Sequence changes in a nanobody against an NAD(P)-binding protein

The target was an NAD(P)-binding protein from leotiomyceta, possibly a single domain of it.

Target sequence: MSSSTPLVILCTGASRGIGFAIIQALASHPRTAGASFLLGCRSADKGKTAIDELRASKGITSSIEPVVLDVTSDESIRGALELVQRLYGRLDVLINNAGYAAIPSASEYSDWRDIYAKVYETNVTSVALMMQNFLPLLRKSTGTIINISSARGSAGLASGGALPPTVSVPYSVSKAALNMLTIETSRQVENQNVEFQLVSPGHCKTAFNGYRGTRDPLEGANVVVELVVARKSKYKNAGFWETRGASMDLVEIPW

Starting nanobody, numbered sequentially along the chain: EVQLVESGGGVVQPGRSLRLSCAASGFTFSSSIMHWVRQAPGKGLEWIGNIEPNSRTSYNPSLKSLVTISRDDSTNTLYLQMNSLRAEDTAIYYCARDNFDPENYHGEFDLSSWGKGTLVTVSS

This is the structural model for those sequences.
């Protein structure tokens, strides 16, 4: 770091899965190893376990603090904002990764209303509230919001037959909605100095030949790492990005 | 311990039908999404289709008219019915469990558990 104040990076849903992999990858990366990381988690115990695992990793010397954060609770979001303000007084990167999917029953529709509501609450409404609460800090830092979407949110890929049939229509709809939420928030005049990006942690490839025994979460994190470490003007604002395989080269996903 | 054991492979003549089975244990089969995948000699993996806990099926469009996937939750068994077999259907056929995770789902198949496969050879 040739200059200045260490970056402060908050990732929601970060105690496991892709969110954990994102923090792990950024904390290991030369350009962000000096950053302060806020690991958002719904459970203090799971957060503590995740941080212990990260601290045991060779080469990770970053500051990593837990943030107990339920993105579906306005009180919890407010508490997380107060904590970030108290500890650092700044936020440079907000990664909205917390998400939810479910498979509605096929024939009776008895669980549809509840499933659609829960998926939309987590994947759309919660992100809207997270962004509104943290944007004042992000405007001050000329920061970045990265919203974890999915290729399932692409009407172009779905209608063009590039994806296998979905097991969760409400999830796909929620990610298309998240895409629009992100685009429209980025267009508000007060947010013009904040970078907004949408990512899919999956691969953009033919729906029928992308096998792996177990998907490596670190490969899913690559798109986020590139967007965080790249120079500010390298990518257009409010883009929709993925990587192919283990590559760090970003590919644009059609809307 | 998750175990998937395919059976029913062998040598068959072109034009014939074949039914493959996959015996599952070590997980709650009735709540799992299950897949069939095949690999022809010298080729990559080809997704055949899947079946959800509610028995909804989805298929690779290129194979849809040739295959049917079914499940029997009482015996924890997944089935693949293949009809009008051709030489190009010669492959190792695998069943796989989708490791669907409501809180870490990103829209792709997560095939973490596979059987050893069963070889189907279509030969005159």
């Amino acid at each position: 770091m040739s200059s200045s104040t260490p970056l402060v990076i908050l990732c929601t849903g970060a105690s496991r899965g892709i969110g954990f992999a994102i923090i792990q990858a950024l904390a290991s990366h030369p350009r962000t190893a000096g950053a302060s990381f806020l690991l958002g988690c719904r459970s203090a115990d799971k957060g503590k376990t995740a941080i212990d695992e990260l601290r045991a990793s060779k080469g990770i010397t970053s500051s990593i603090e837990p943030v107990v954060l339920d993105v579906t609770s306005d009180e919890s979001i407010r508490g997380a904002l107060e904590l970030v303000q108290r500890l650092y007084g700044r936020l440079d990167v907000l990664i909205n990764n917390a998400g939810y999917a479910a498979i509605p029953s096929a024939s009776e529709y008895s669980d549809w209303r509840d499933i659609y509501a829960k998926v939309y609450e987590t994947n759309v409404t919660s992100v809207a509230l997270m962004m509104q609460n943290f944007l004042p800090l992000l405007r001050k830092s000329t920061g970045t919001i990265i919203n974890i979407s999915s290729a399932r949110g692409s009407a172009g890929l779905a209608s063009g037959g590039a994806l296998p049939p979905t097991v969760s229509v409400p999830y796909s709809v929620s990610k298309a909605a998240l895409n629009m939420l992100t685009i429209e928030t980025s267009r508000q005049v007060e947010n013009q100095n904040v970078e907004f990006q949408l990512v899919s942690p999956g691969h953009c490839k033919t729906a029928f030949n992308g096998y792996r025994g177990t998907r490596d979460p670190l490969e899913g994190a690559n798109v986020v790492v590139e967007l965080v470490v790249a120079r500010k003007s390298k990518y257009k604002n409010a883009g929709f990005w993925e990587t192919r395989g283990a590559s760090m080269d970003l590919v644009e996903i059609p809307w | 311990e998750v175990q998937l054991v395919e059976s029913g492979g062998g040598v068959v003549q072109p034009g014939r039908s074949l039914r493959l089975s996959c015996a599952a244990s070590g997980f709650t089969f009735s709540s799992s999404i299950m897949h069939w995948v095949r690999q022809a000699p010298g080729k990559g993996l080809e997704w055949i289709g899947n079946i959800e806990p509610n028995s909804r099926t989805s298929y690779n469009p290129s194979l849809k008219s040739l295959v049917t996937i079914s499940r029997d939750d009482s015996t924890n068994t997944l089935y693949l019915q293949m009809n009008s077999l051709r030489a190009e259907d010669t492959a190792i056929y695998y069943c796989a469990r989708d490791n669907f995770d409501p809180e870490n789902y990103h829209g792709e198949f997560d095939l973490s558990s596979w059987g050893k496969g069963t070889l189907v050879t279509v030969s005159s």

All structures and effects on binding were computed, not measured.

For the Tyr105Ala candidate, changed in CDR3, the interface was predicted to bind far worse than that of the starting design. The tyrosine had rested against target Ala101, Val167 and Tyr171, with a hydrogen bond from its backbone to Tyr171. With alanine, the nanobody could not be placed reliably. Since alanine retains the backbone groups, the loss probably came from removing the ring. The starting design remained the parent.

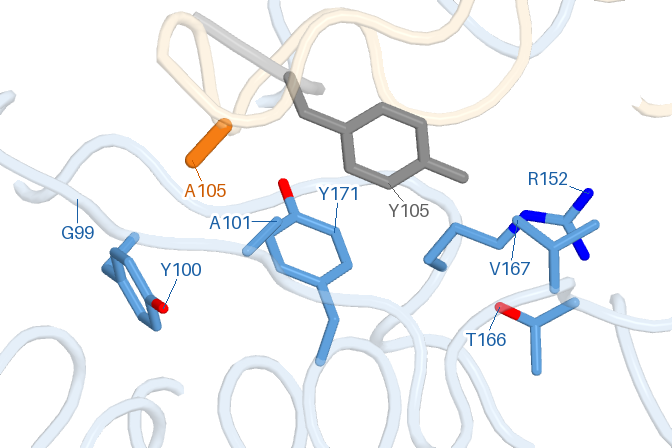
Tyr105Ala near target Ala101, Val167 and Tyr171, with the old side chain gray, the new one orange and target residues blue. Throughout, dashed lines are the polar contacts of just the one model drawn; the text goes by what most predictions agree on, which may be fewer bonds.

Predicted affinity following Glu52Asp + Ser58Asn, both in CDR2, turned out higher. Glu52 had packed against target Val167, whereas the shorter aspartate only grazed target Ile103. Asn58 lay against target Pro165, as serine had. Elsewhere, binder Tyr105 lost its packing with target Val167, and binder Glu108 its hydrogen bond to the backbone of target His203. These contacts did not explain the gain, and neither replacement could be credited alone. The candidate became the parent.

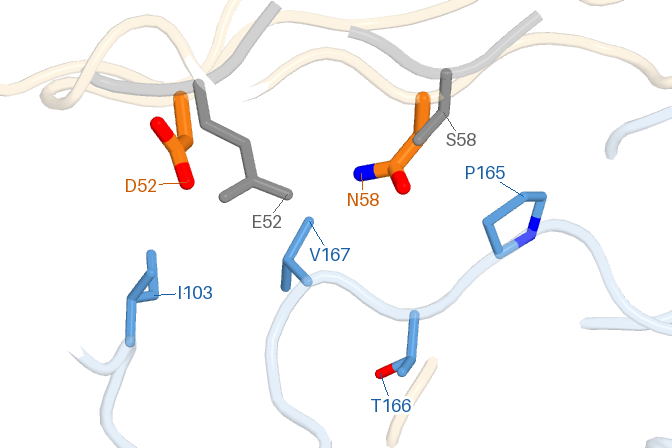
Glu52Asp + Ser58Asn beside target Ile103, Pro165, Thr166 and Val167.

Judged against the parent, the CDR3 candidate His106Asp + Phe109Tyr + Leu111Pro + Ser112Glu had a far looser modelled hold. Asp106 exchanged packing on target Ile18 and Pro201 for a salt bridge with target Arg215. Tyr109 kept target Pro164 and hydrogen-bonded to the Pro165 backbone, but left target Tyr211. Leu111 had also lain against Tyr211 and made a backbone hydrogen bond with target Thr214, while neither Pro111 nor Glu112 held a lasting contact. Proline lacks an amide hydrogen and may have disrupted that stretch, although its effect was not isolated. The parent was kept.

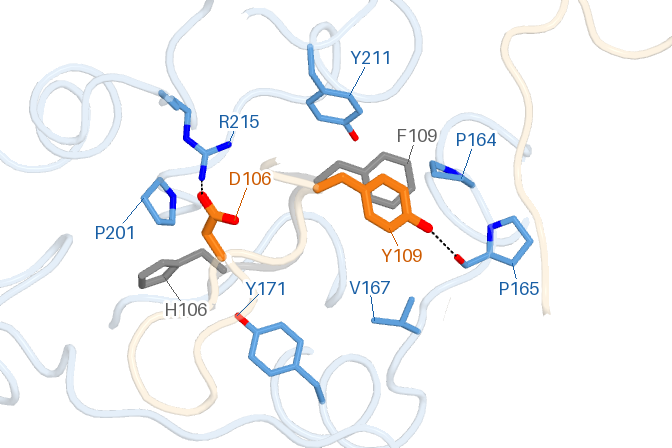
His106Asp + Phe109Tyr among target Pro164, Pro165, Pro201, Tyr211 and Arg215.

With His106Asp alone, the computed affinity rose. The aspartate again gave up target Ile18 and Pro201, kept its backbone hydrogen bond to target Ser150, and paired with target Arg215. Binder Asn54 also gained contact with target Ser105, while binder Trp114 left target Arg212. A carboxylate near arginine seemed to be worth more than the histidine's packing, and the preceding loss evidently involved one or more of the other three replacements. His106Asp was carried forward.

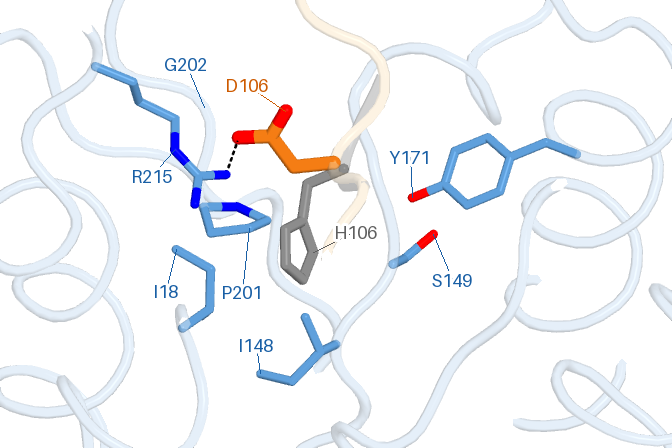
His106Asp with target Ile18, Pro201 and Arg215.

Predicted affinity after Asp52Gly + Asn54Arg + Glu103Phe + Asn104Ser stood far below that of the parent. In CDR2, Asp52 had by now settled against target Ile103, and Asn54 against target Pro104 and Ser105. In CDR3, Glu103 had formed salt bridges with target Arg16 and Arg42, and Asn104 had hydrogen-bonded to the backbone of target Ile18. No dependable complex emerged. Losing the acid beside two arginines was one plausible cause among several, and the candidate was dropped.

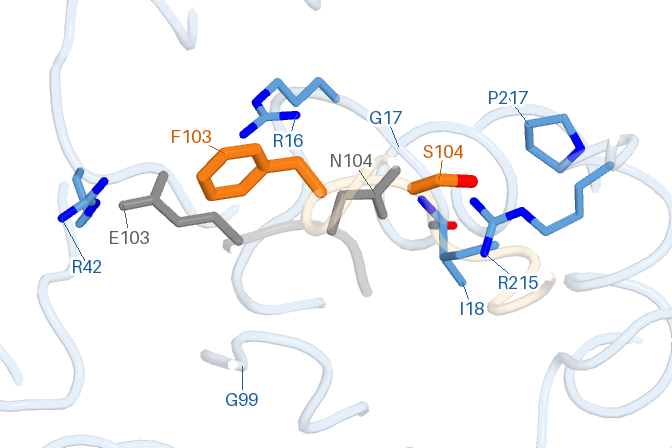
Glu103Phe + Asn104Ser laid onto the parent's pose, near target Arg16, Gly17, Ile18 and Arg42.

For the Asn58Ile + Phe100Leu candidate, the interface was expected to bind much worse. Asn58 in CDR2 had touched target Pro165, and Phe100 in CDR3 had covered target Ala101 and Ile103. The new binding geometry was uncertain. Leucine may have covered that nonpolar patch less well than a flat ring, or the branched isoleucine may have fitted poorly. Neither replacement was retained.

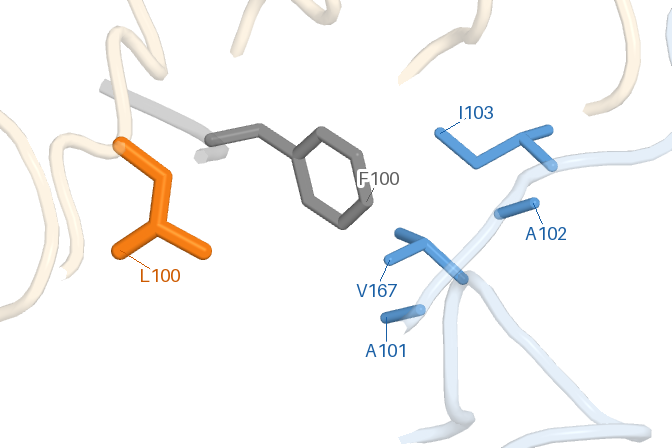
Phe100Leu laid onto the parent's pose, beside target Ala101, Ile103 and Val167.

Computed affinity following Pro102Leu + Gly107Asp, both in CDR3, turned out far lower. Pro102 had packed against target Tyr100 and shared a backbone hydrogen bond with target Ala101, and the Gly107 backbone had bonded to target Arg152. The candidate found no convincing position on the target. Proline restricts a backbone and glycine permits unusual turns, so either replacement could have altered the loop's shape. The parent stood.

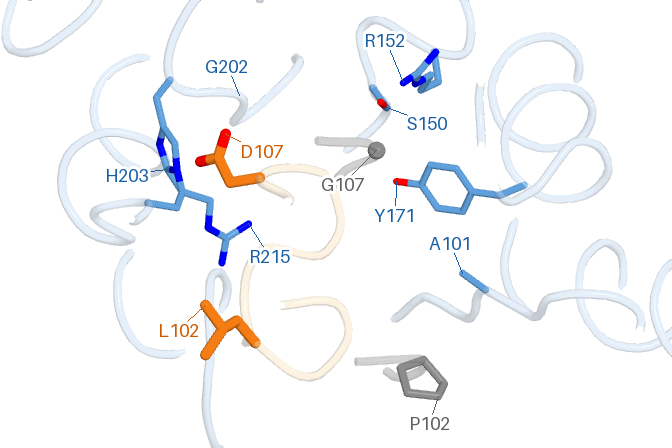
Pro102Leu + Gly107Asp laid onto the parent's pose, with target Ala101, Ser150 and Arg152.

Judged against the parent, the Ser112Asp candidate's predicted hold was neither appreciably firmer nor looser. This serine, late in CDR3, had no persistent target contact, and aspartate only brushed target Thr214. The position appeared too peripheral for the added charge to matter. The replacement was not adopted.

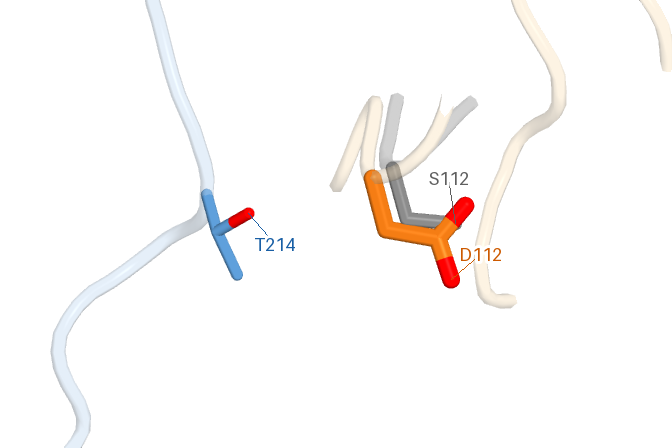
Ser112Asp next to target Thr214.

With Glu103Asp in CDR3, the modelled affinity fell. The salt bridges to target Arg16 and Arg42 gave way to glancing contacts with target Arg16, Gly99 and Tyr100. Binder Asn54 lost its hydrogen bond to the target Pro104 backbone, though it and binder Trp114 gained some packing. Aspartate has the same charge but is one methylene shorter, which suggested that reach mattered as well as charge. Glu103 stayed.

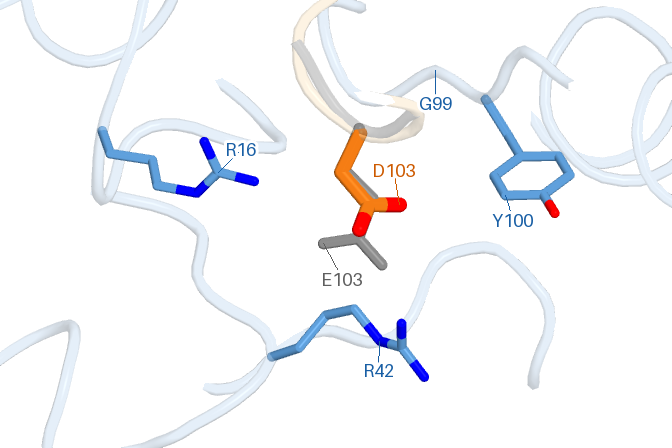
Glu103Asp with target Arg16, Arg42, Gly99 and Tyr100.

Expected affinity after Asp101Tyr, also in CDR3, stood far below the parent's. Asp101 had formed a salt bridge with target Arg16, and the tyrosine candidate had no trustworthy placement. The lost charge pair was a likely cause, although the bulk of the ring could also have interfered. Asp101 was kept.

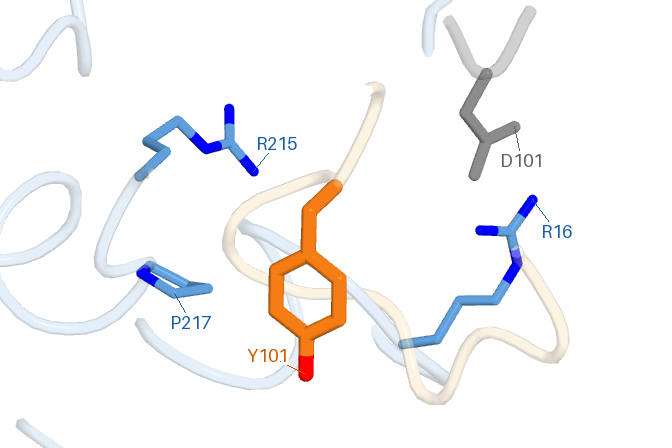
Asp101Tyr laid onto the parent's pose, near target Arg16, Arg215 and Pro217.

For the Phe100Leu + Pro102Met + Glu103Tyr + Asp106Gln candidate, predicted binding was far worse. These CDR3 replacements removed the ring and the proline that had lain along target Tyr100, Ala101 and Ile103, together with the acids paired with target Arg16, Arg42 and Arg215. The complex was too uncertain to show new contacts, and the damage could not be assigned to one position. The parent was unchanged.

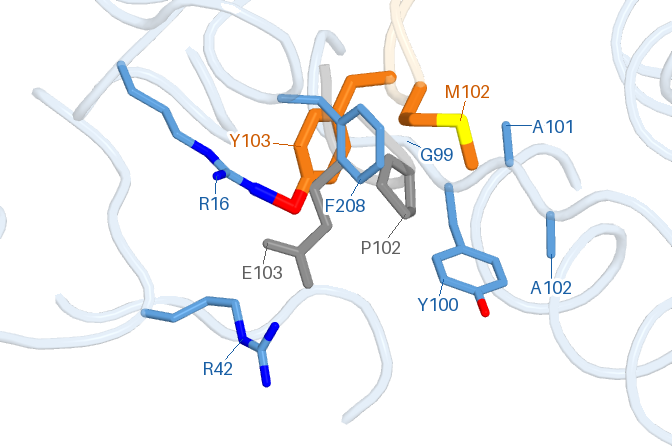
Pro102Met + Glu103Tyr with target Arg16, Arg42, Tyr100 and Ala101.

Modelled affinity following Arg56Lys + Asn58Ser + Asp106Glu + Gly107Phe turned out much lower. In CDR2, Arg56 had hydrogen-bonded to the backbone of target Pro104, and Asn58 had met target Pro165. In CDR3, Asp106 and Gly107 had engaged target Ser150, Arg215 and Arg152. No reliable arrangement replaced these contacts. Three replacements were fairly conservative, so suspicion fell on the large ring in place of glycine, but it was not tested alone. The candidate was set aside.

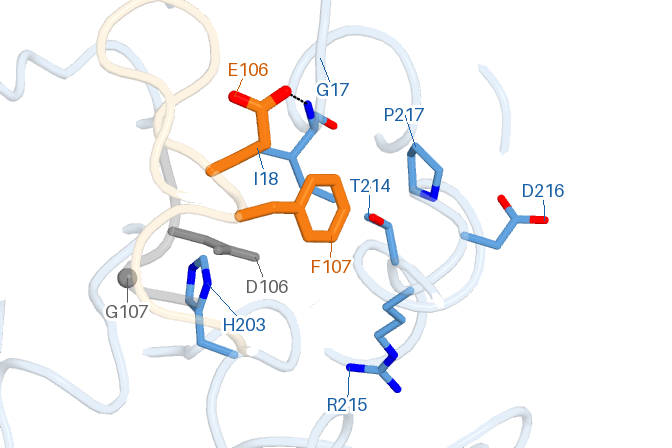
Asp106Glu + Gly107Phe near target Ile18, His203 and Arg215.

Judged against the parent, Pro53Ser + Asn54Arg + Asn104Asp + Leu111Ile gave a far looser predicted hold. In CDR2, Pro53 had made no stable contact, while Asn54 had bonded to the target Pro104 backbone. In CDR3, Asn104 had sat against target Gly17 and bonded to the Ile18 backbone, and Leu111 had leaned on target Tyr211. The candidate's placement was unresolved. Aspartate lacks asparagine's side-chain hydrogen-bond donor and adds a charge, which may have suited that site poorly, but changes in CDR2 were an equally possible cause. None was carried forward.

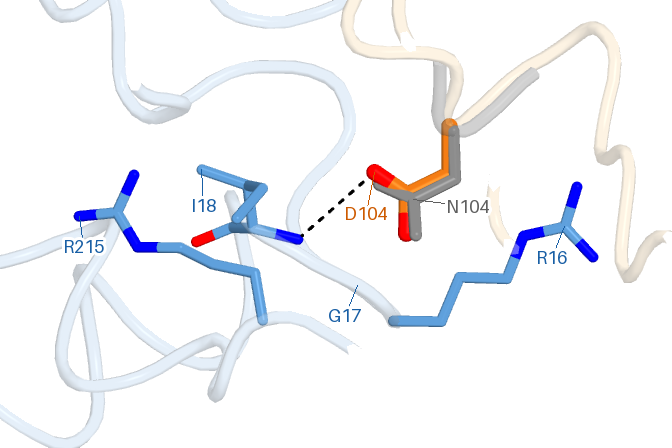
Asn104Asp beside target Arg16, Gly17, Ile18 and Arg215.

With Asp52Ser + Glu108Gly + Asp110Glu + Ser112Asp, the predicted affinity rose. Ser52 in CDR2 only skimmed target Ile103 and Val167, where aspartate had packed on Ile103. In CDR3, Gly108 was as marginal a contact as the glutamate before it, and Asp112 grazed target Thr214. Asp110 had scarcely reached target Tyr211 and Arg215, whereas the longer Glu110 packed against Thr214. New hydrogen bonds ran from binder Asn58 and the binder Leu111 backbone to the target backbone at Thr166 and Gly213, respectively. Binder Phe109 and Leu111 left target Tyr211, and binder Leu45 traded a hydrogen bond with target Gly210 for packing. The end of CDR3 may have settled more favorably, but no single replacement could take the credit, and Ser112Asp alone had made little difference. All four were kept.

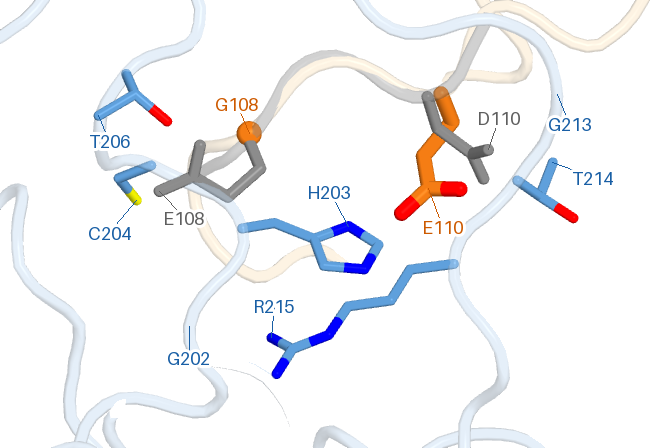
Glu108Gly + Asp110Glu with target Cys204, Gly213, Thr214 and Arg215.

That candidate was the best overall, with a confidently modelled interface and far better predicted binding than the start. It carried Glu52Ser + Ser58Asn + His106Asp + Glu108Gly + Asp110Glu + Ser112Asp.

Final sequence: EVQLVESGGGVVQPGRSLRLSCAASGFTFSSSIMHWVRQAPGKGLEWIGNISPNSRTNYNPSLKSLVTISRDDSTNTLYLQMNSLRAEDTAIYYCARDNFDPENYDGGFELDSWGKGTLVTVSS

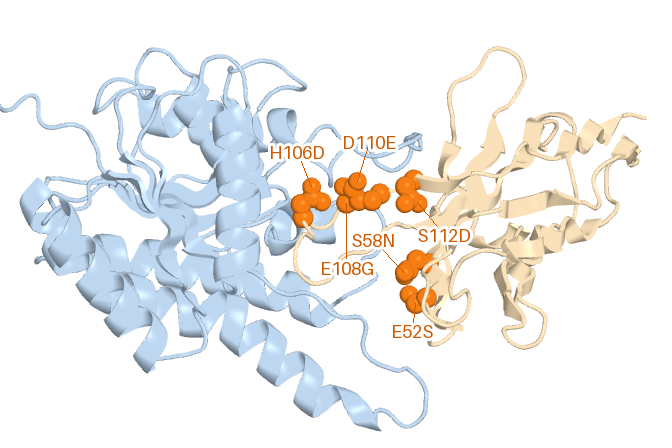
The whole final complex, with the target pale blue, the binder pale orange and side chains that differ from the start as orange spheres.

The predictions favored a binder whose CDR3 offered acids to the target's arginines: Asp101 for target Arg16, and the full length of glutamate at 103 for target Arg16 and Arg42. Aspartate was also preferred to histidine at 106, although its salt bridge to target Arg215 was absent from the final complex. They favored the tyrosine ring at binder position 105, against target Ala101 and Tyr171. Binder Phe100, Pro102, Asn104 and Gly107 supplied nonpolar packing and hydrogen bonds and appeared worth preserving, though they were changed only in combinations. Binder Ile33 on target Ile103 and Val167, and framework Trp47 on target Pro164, Pro165 and Phe208, added hydrophobic contacts that were never varied. Room for change lay at binder positions 52, 58, 108, 110 and 112. The predictions argued against shortening Glu103, putting tyrosine in place of Asp101 or stripping the ring from Tyr105 and, less certainly, against larger residues at 107 or proline at 111.